A row of beta strands is an awkward thing to grip. On this target, a PEGA domain-containing protein from Xanthocytophaga, small serines, threonines and glycines lie among aromatic rings and scattered charges. An antibody has to cover the greasy patches while finding partners for the polar groups it buries.

The target sequence: MATPITISAFSDSGWVKVYINGDKVLHGSGTATIELDNGIHFLTYFVQGLPGDNYSVAIVDPPAELWAVKGNLKLNHTTGQHGITI

The starting antibody Fv: VH: QVQLVQSGAEVKKPGSSVKVSCKVSGGKLRHQDINWVRQAPGQGLEWMGRILPIEDFKNYAQKFQGRVTITADESTSTAYMELSSLRSEDTAVYYCARLEHYPDTHIWGQGTMVTVSS VL: DIQMTQSPSSLSASVGDRVTITCQASQDIEDDVNWYQHKPGKAPNLLISDADKLQTGVPSRFSGSGSGTHFTFTISSLQPEDIATYYCQHPFQQPSITFGQGTKLEIK

The two are predicted to dock like this:
């Protein structure tokens, strides 16, 4: 009934938070696998650090849900959101 | 489902090194956050370090900095932990693990006994 | 690296007793505490995540609470199969992944 998805996050400073539907799944660089029921879900991420820091947040599995953001901080933080449909 | 299968028990002499393997099946190693944890007899669980292969990123506990090397070989779907300059107090069961908090997403290898004796 | 300090280091209790173990983190880690049960010859088993979220299939006699730097794990009515060493653990790289030193639980 549930589909496992794998989320990856990284930042130069090591401060990144990722939430799925308001539940924290990562704080710091790493991966997390979470099972999602059919329907619409939201990934929210927050990155904190210094201007110029590299960061990335991605869904790396399953293939149907692949998504990524990569960037550099222009200020001392950034945030973003991504809708997931299972 | 992802599984972690470790190499067999080892007996080592002081001053040598040991390299324990952790084969990932049911998923891609590249997508895993592989941690190494040990337990010496009569002692608690002790985090040693981890590798995040997708970012080629690793970090080690301060206690093991300089003696531990963690690597990943994506072609064989296998992570490795090498501990050098072994001492008798390094006798322990060594685990590889994916340390998750969601139900059914925490995965531990079966453990590898490493015995260091003269 | 952060320190996670458990209390007590060991304890002995009777079947049916209420058991309480505490864990102190050296800095604020919100509710990011896991509790593990580790029995000899087995891999560690996750019982509680996010300080108070009981894992699927774990008996309701186990519970947890706390936030910030102080966390509590409770077994409401100790059973013989609960003989194990229990660990608090912080699972995230920020600030650092770590285990408490463990609490060895024995039955009288």
């Amino acid at each position: 009934m549930a589909t496992p998805i794998t989320i990856s996050a990284f930042s130069d400073s090591g401060w990144v938070k990722v939430y799925i539907n308001g539940d924290k799944v990562l704080h710091g660089s790493g991966t997390a696998t979470i099972e999602l029921d059919n329907g619409i879900h939201f990934l929210t991420y927050f990155v904190q650090g210094l201007p110029g820091d590299n960061y990335s947040v991605a869904i790396v599995d399953p293939p149907a849900e692949l998504w990524a953001v990569k960037g550099n901080l222009k200020l001392n933080h950034t945030t973003g959101q991504h809708g997931i449909t299972i | 489902q992802v599984q972690l299968v470790q190499s067999g028990a080892e007996v080592k002499k002081p001053g040598s090194s040991v390299k324990v393997s952790c084969k990932v099946s049911g998923g891609k190693l590249r997508h895993q956050d592989i941690n190494w944890v040990r337990q010496a007899p009569g002692q608690g669980l002790e985090w040693m370090g981890r590798i995040l292969p997708i970012e080629d990123f690793k970090n080690y506990a301060q206690k093991f900095q300089g003696r531990v090397t963690i690597t990943a070989d994506e072609s064989t779907s296998t992570a490795y932990m090498e501990l050098s300059s072994l001492r008798s107090e390094d006798t322990a069961v060594y685990y590889c693990a994916r340390l998750e908090h969601y139900p059914d997403t925490h995965i531990w290898g079966q453990g590898t006994m490493v015995t260091v004796s003269s | 690296d952060i320190q996670m300090t458990q209390s007590p280091s060991s304890l002995s209790a009777s079947v049916g007793d209420r058991v309480t173990i505490t864990c102190q983190a050296s800095q604020d880690i919100e509710d990011d505490v896991n509790w593990y049960q580790h029995k000899p010859g087995k891999a560690p088993n996750l019982l509680i995540s996010d300080a108070d979220k009981l894992q699927t299939g774990v008996p309701s006699r186990f519970s947890g609470s706390g936030s910030g730097t102080h966390f509590t794990f409770t077994i409401s009515s100790l059973q013989p199969e609960d003989i194990a060493t229990y660990y608090c653990q912080h699972p995230f790289q920020q600030p650092s992944i770590t285990f408490g030193q463990g609490t060895k639980l024995e039955i009288k």

All structures and binding outcomes here are computed, and none has been measured. Numbering is sequential along each chain. Antibody residues carry VH or VL, and the rest are the target's. Each variant is built on the best design so far, the incumbent, and compared with it.

Claim: VH E55L/H101Q with VL F92G binds better than the incumbent. Agree or disagree?

Result: Disagree; predicted binding is far worse. In the incumbent, VH Glu55 lies against Phe10 and hydrogen-bonds to Ser56, VH His101 grazes Lys24 and Val25, and VL Phe92 covers Val25, Leu26 and His27. The variant has no reliable placement, so the blame cannot be divided.

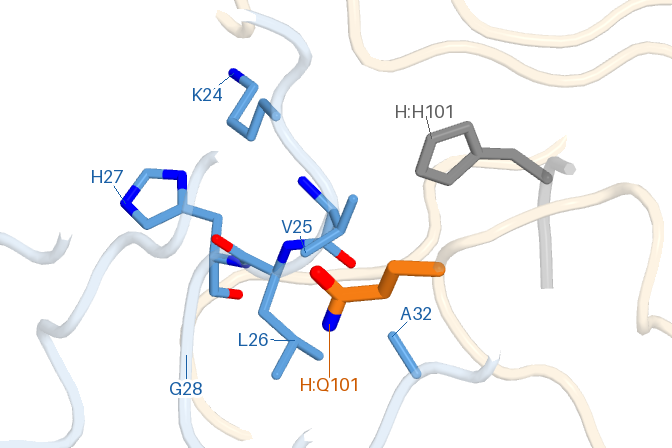
VH H101Q laid onto the earlier pose near Lys24 to Gly28, with the old side chain gray, the new one orange and target residues blue. These views use one predicted model apiece and draw its polar contacts as dashes; the text counts only contacts that most of the models share.

Would you keep VH H31V/T105D or drop it?

Result: Drop it; modelled binding suffers badly. VH His31 rests against Val60 and Asp61, and VH Thr105 against Thr33. Losing a ring at one spot and adding a charge at the other could each hurt, but the new contacts are too uncertain to read.

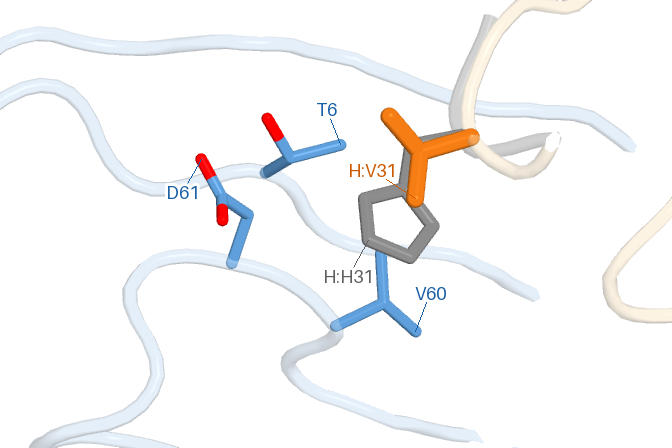
VH H31V beside Thr6, Val60 and Asp61.

Judge VH D33I/R50S/I54V: does binding drop?

Result: Yes, it drops steeply in the prediction, and no trustworthy pose emerges. The incumbent has a backbone hydrogen bond from VH Asp33 to Thr31, another bond from VH Arg50 to the Ser29 backbone, and VH Ile54 against Val60. Serine probably cannot match arginine's reach, though that change is not isolated.

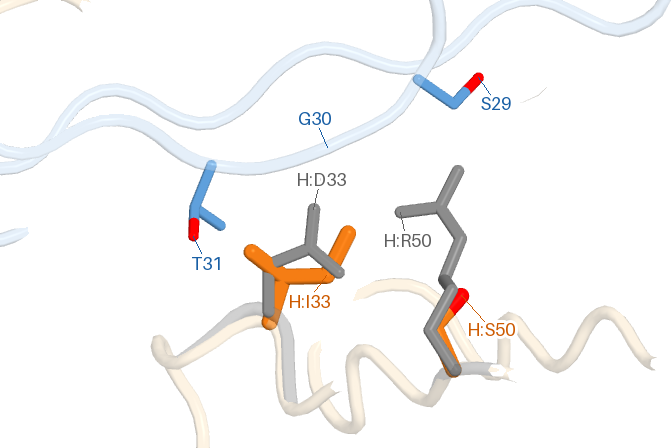
VH D33I/R50S laid onto the earlier pose by Ser29, Gly30 and Thr31.

Would ordering VH L52D/E100F/D104Y give me a better binder?

Result: No, a much worse one is expected. VH Leu52 covers Ser29 to Thr31, VH Glu100 touches Ala32 and bonds to the Thr33 backbone, and VH Asp104 has no lasting contact. The variant's position is unresolved. Burying a charge and removing a hydrogen-bonding group are both plausible costs.

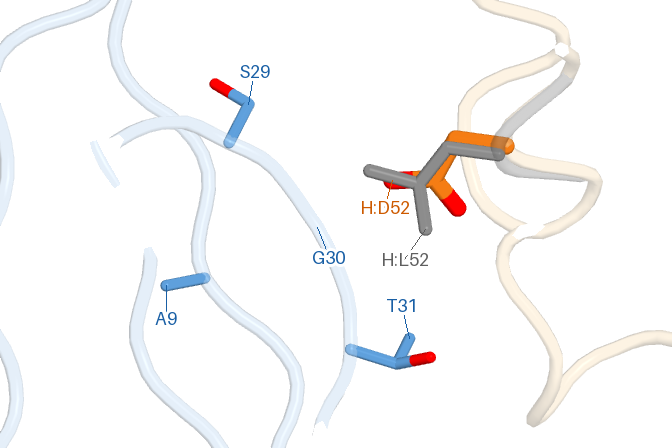
VH L52D laid onto the earlier pose near Ala9 and Ser29 to Thr31.

Claim: VH T105Y with VL Q94E beats the incumbent. Agree or disagree?

Result: Disagree; predicted binding is about equal, and the incumbent stays. VH Tyr105 keeps the Thr33 contact and adds a hydrogen bond to Glu35, but VH Asp104 now sits near that same negative charge, perhaps cancelling the gain. VL Glu94, like the similarly shaped glutamine, lies against Trp15 and His27 and pairs backbones with His27.

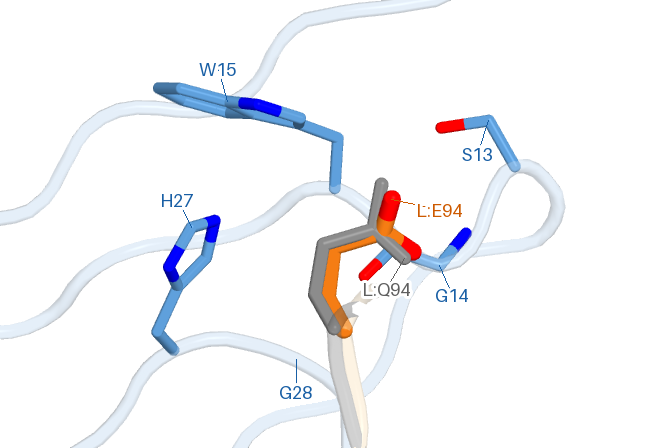
VL Q94E beside Trp15 and His27.

Keep or drop VH T105N with VL Q94S?

Result: Drop it; computed binding weakens. VH Asn105 trades packing against Thr33 for a bond to its backbone. VL Ser94 loses glutamine's hold on Trp15 and His27, and VH Leu52 leaves Ser29. A new hydrogen bond from VL Asp32 to His27 apparently does not compensate.

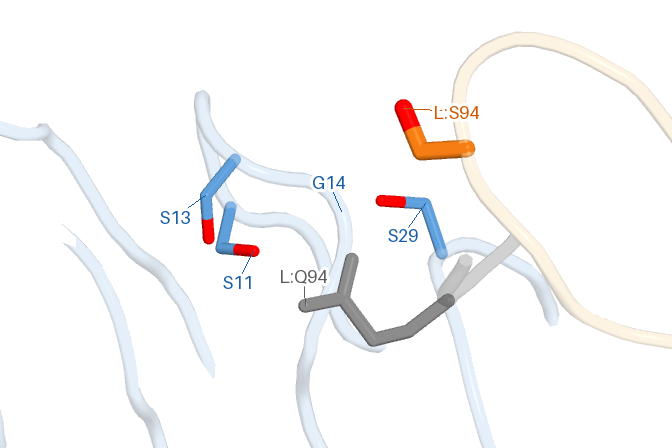
VL Q94S near Ser13, Gly14 and Ser29, with the old binder laid onto the new pose.

Judge VH E100P with VL F92L: does binding drop?

Result: Yes, the predicted drop is large. VH Pro100 gives up Ala32 and the Thr33 hydrogen bond, and proline may also constrain the loop. VL Leu92 retains His27 but not Val25 or Leu26. Although VL Asp32 picks up His27, both changed positions lose their grip on the strands.

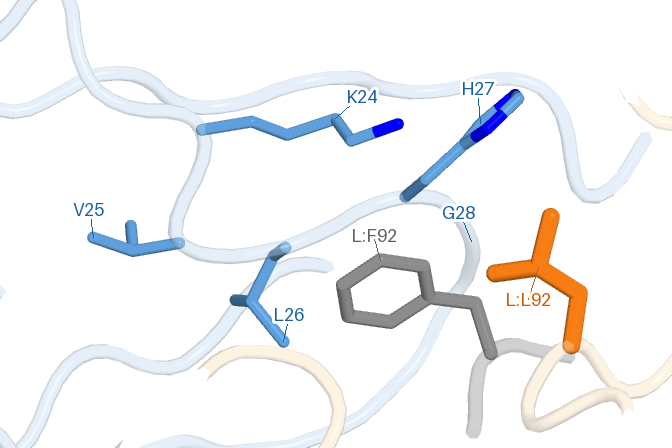
VL F92L alongside Lys24 to Gly28.

Would ordering VH I54V with VL F92G/Q94S get me a better binder?

Result: Yes, a better one by prediction, and it becomes the incumbent. VH Val54 still meets Val60, while VL Gly92 and VL Ser94 only brush the target, around Gly14. Meanwhile VH Asp33 gains packing with Gly30, VH Arg50 with Ser29 and VH Glu55 with Ser8. Trimming VL may let VH settle more snugly. Each of these changes has already appeared in a losing variant, so context matters, and none can take sole credit.

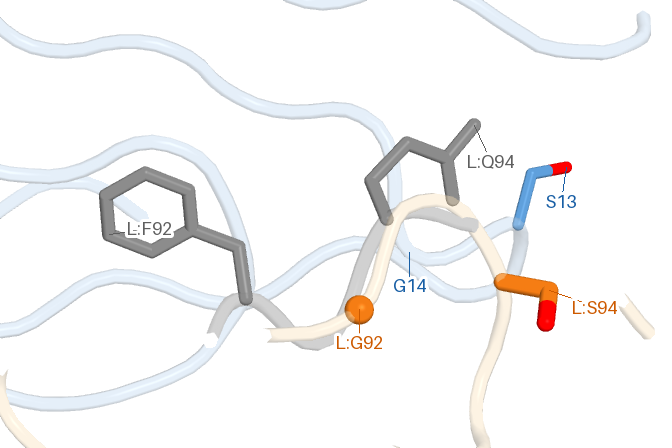
VL F92G/Q94S near Ser13 and Gly14, with the old binder laid onto the new pose.

Claim: VH F57W is a better binder than the incumbent. Agree or disagree?

Result: Agree; it is predicted to bind better and is carried forward. Tryptophan keeps phenylalanine's contacts with Phe10 and Ser29 and adds a hydrogen bond to Asp12. Its ring NH likely suits this spot, where an aromatic patch borders an acid. VH Tyr102 also gains a backbone pairing with Thr33.

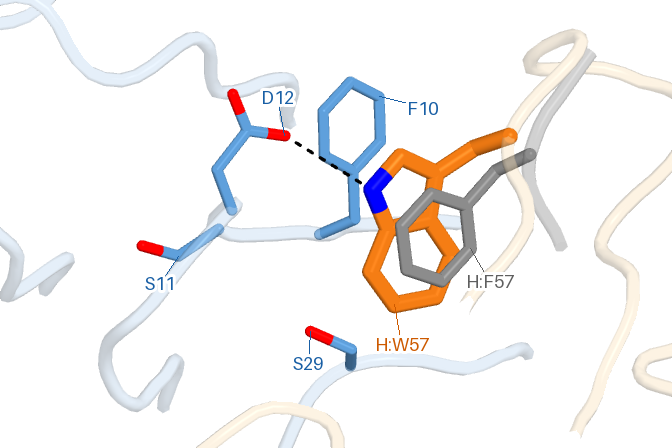
VH F57W beside Phe10, Asp12 and Ser29.

Would you keep VH E100L?

Result: Drop it; modelled binding suffers. VH Glu100 only skims Thr31 in this incumbent, and leucine does little more, so local contacts explain little. The losses come elsewhere: VH Leu52 leaves Thr31, VL Asp32 loses its salt bridge to Lys24, and VL Asp50 its bond to His27. The glutamate may help position the whole interface.

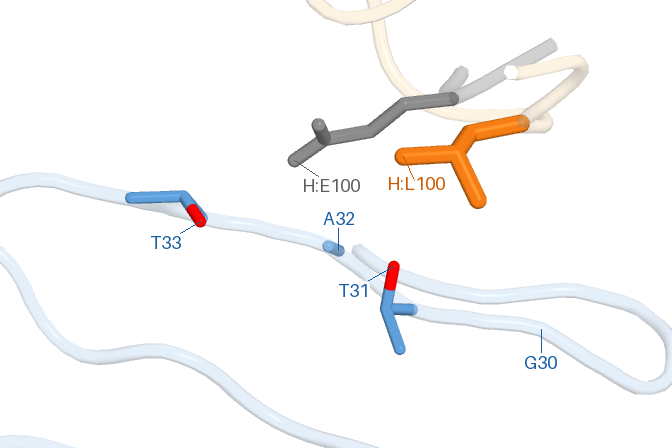
VH E100L next to Gly30 to Thr33.

Judge VH W57N/E100Y with VL E30T: does binding drop?

Result: Yes, sharply, according to the prediction. VH Asn57 keeps Phe10 but loses Ser29 and Asp12, VL Thr30 cannot form the salt bridge to Lys17, and VH Tyr100 makes only glancing contacts. The bonds from VH Arg50 and VH Tyr102 to the target's backbone vanish too, so the damage is probably shared.

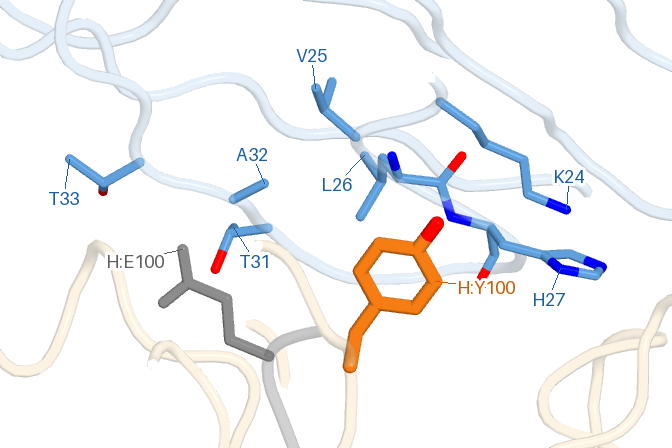
VH E100Y near Leu26, His27 and Thr31.

Would ordering VH L52I improve on what I have?

Result: No, an equivalent binder is expected, so leucine stays. Isoleucine holds Gly30 but lets go of Thr31, and VH Tyr102 loses its backbone pairing with Thr33. Covering Gly30 with a similarly sized nonpolar group seems to be enough.

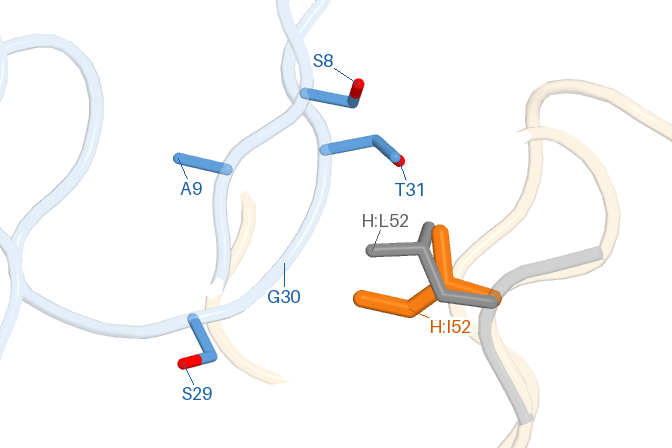
VH L52I by Ser29, Gly30 and Thr31.

Claim: VH E55F/W57F with VL Q93R outdoes the incumbent. Agree or disagree?

Result: Disagree; predicted binding is worse. VH Phe55 spreads over Ser8 to Phe10, Ser56 and Ala58, but gives up glutamate's hydrogen bonds to both serines and its salt bridge to Lys70. VL Arg93 meets Trp15 just as glutamine does. VH Phe57 loses Ser29 and Asp12, and since this reverses an earlier gain, it is a likely contributor.

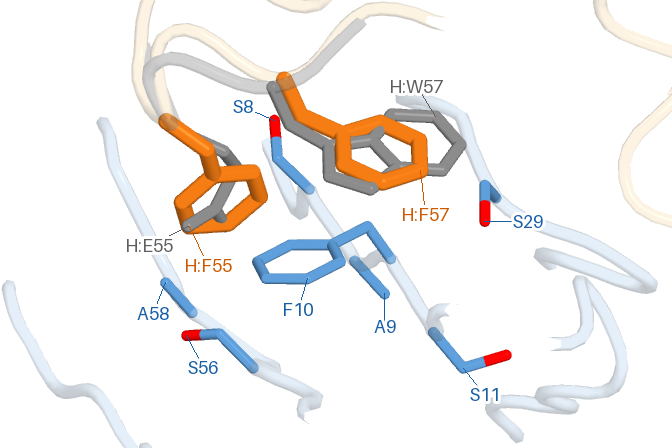
VH E55F/W57F near Ser8, Phe10, Ser29 and Ser56.

Keep or drop VH Q32S/L52G?

Result: Drop it; computed binding falls a long way. VH Gln32 has only a faint contact with Thr31 to lose, but glycine strips away VH Leu52's cover of Gly30 and Thr31. The antibody shifts, pulling VH Arg50 off the Ser29 backbone and VH Val54 off Val60, despite new bonds at Val60 and Asp61. The missing leucine is the likelier cause.

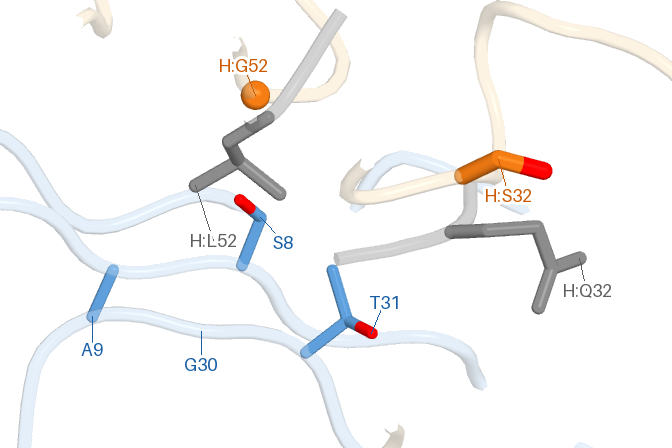
VH Q32S/L52G near Ser8, Ala9, Gly30 and Thr31.

Judge VL D32A/P91Y: does binding drop?

Result: No, predicted binding climbs, and this is the new incumbent. VL Ala32 gives up the Lys24 salt bridge, and VL Tyr91, like the proline, only grazes His27. A hydrogen bond to His27 appears from VL Gln93 as the one from VL Asp50 disappears. Exposed salt bridges are often worth little, but these contacts do not clearly explain the gain.

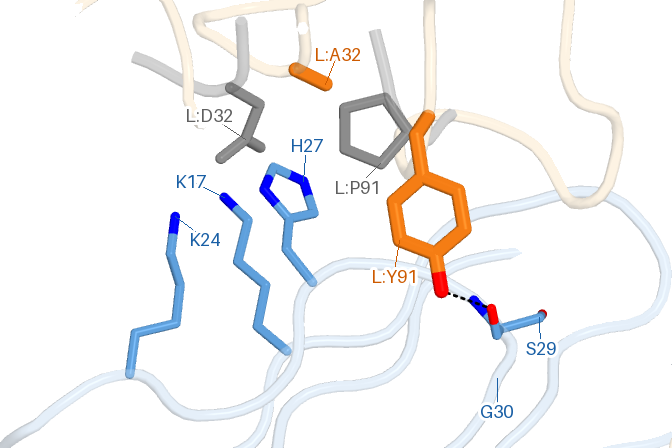
VL D32A/P91Y near Lys17, Lys24 and His27.

Would ordering VH E55L/H101Q give me a better binder?

Result: No, the prediction is about equal, and the incumbent stays. VH Leu55 lies across Ser8 to Phe10 and Ser56, without glutamate's polar bonds. VH Gln101 turns histidine's light touch into packing with Leu26 and His27 and hydrogen bonds to the His27 and Thr31 backbones. This pair was part of a steep loss on the starting design, yet here it is tolerated.

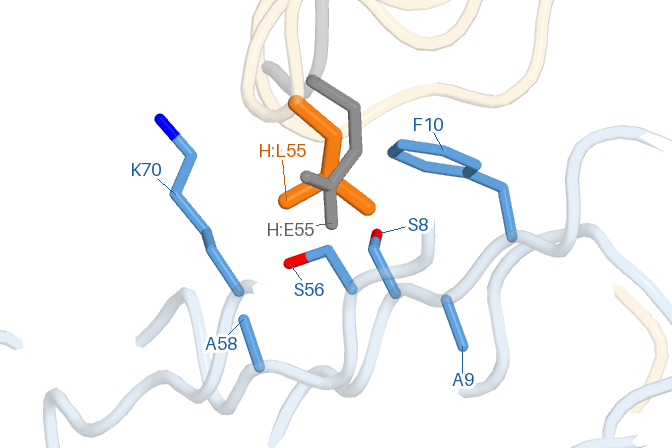
VH E55L beside Ser8, Phe10, Ser56 and Lys70.

Claim: VH H101Q alone binds better than the incumbent. Agree or disagree?

Result: Disagree; modelled binding is about equal, so it is not adopted. Glutamine makes the same new contacts with Leu26, His27 and Thr31, perhaps only repaying the cost of shedding its water. With this change neutral alone, VH E55L looks roughly neutral too.

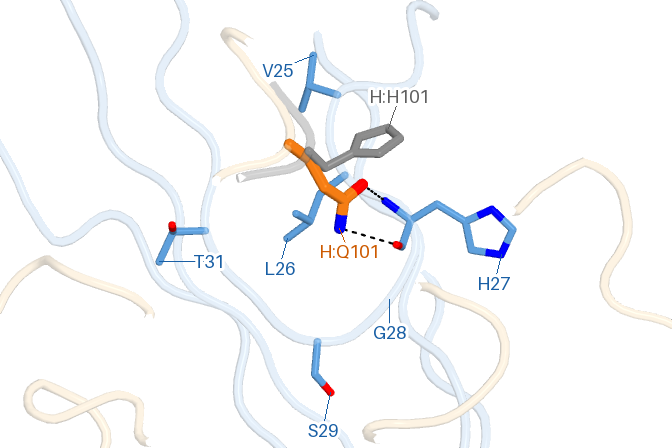
VH H101Q near Leu26, His27 and Thr31.

The best design overall carries VH I54V/F57W and VL D32A/P91Y/F92G/Q94S. It is predicted to bind far better than the start, with a confidently modelled interface.

Its sequence: VH: QVQLVQSGAEVKKPGSSVKVSCKVSGGKLRHQDINWVRQAPGQGLEWMGRILPVEDWKNYAQKFQGRVTITADESTSTAYMELSSLRSEDTAVYYCARLEHYPDTHIWGQGTMVTVSS VL: DIQMTQSPSSLSASVGDRVTITCQASQDIEDAVNWYQHKPGKAPNLLISDADKLQTGVPSRFSGSGSGTHFTFTISSLQPEDIATYYCQHYGQSPSITFGQGTKLEIK

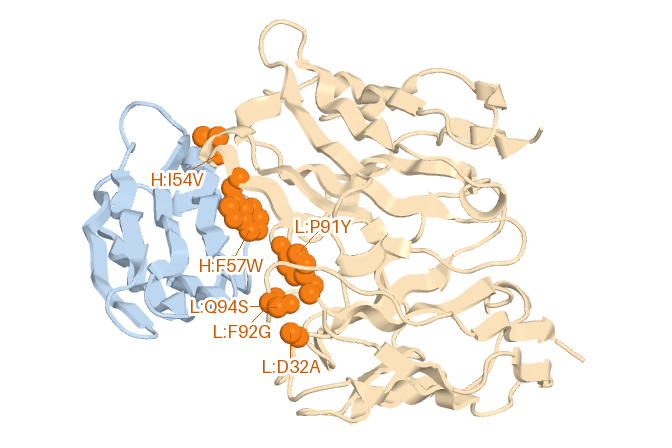
The whole final complex, target pale blue and binder pale orange, with side chains that differ from the start as orange spheres.

So what does this target want? The predictions favor a VH-led grip along Ser29 to Thr33. VH Arg50 reaches the Ser29 backbone, leucine or isoleucine at VH 52 covers Gly30, and VH Tyr102 pairs backbones with Thr33 while touching Val25. Glutamate is preferred at VH 100, where it hydrogen-bonds to Thr33 in the final model, and every variant replacing it fares worse.

At Phe10 and Asp12, the favored partner is an aromatic ring with a hydrogen bond donor, tryptophan at VH 57. VH 55 accepts glutamate or, alongside VH Gln101, leucine. VH His31 and VH Val54 cover Val60. In VL, Glu30 pairs with Lys17 and Gln93 meets Trp15 and His27. Small residues at VL 92 and 94 are favored together with VH Val54, as is the pair VL Ala32 and VL Tyr91.

The predictions argue against nonpolar replacements at VH 100 and, less directly because other changes came along, against shrinking VH 50, 52 or 57 or putting an acid at VH 52. They also caution against chasing extra contacts, since added hydrogen bonds can leave modelled binding unchanged and a design can improve while losing a salt bridge.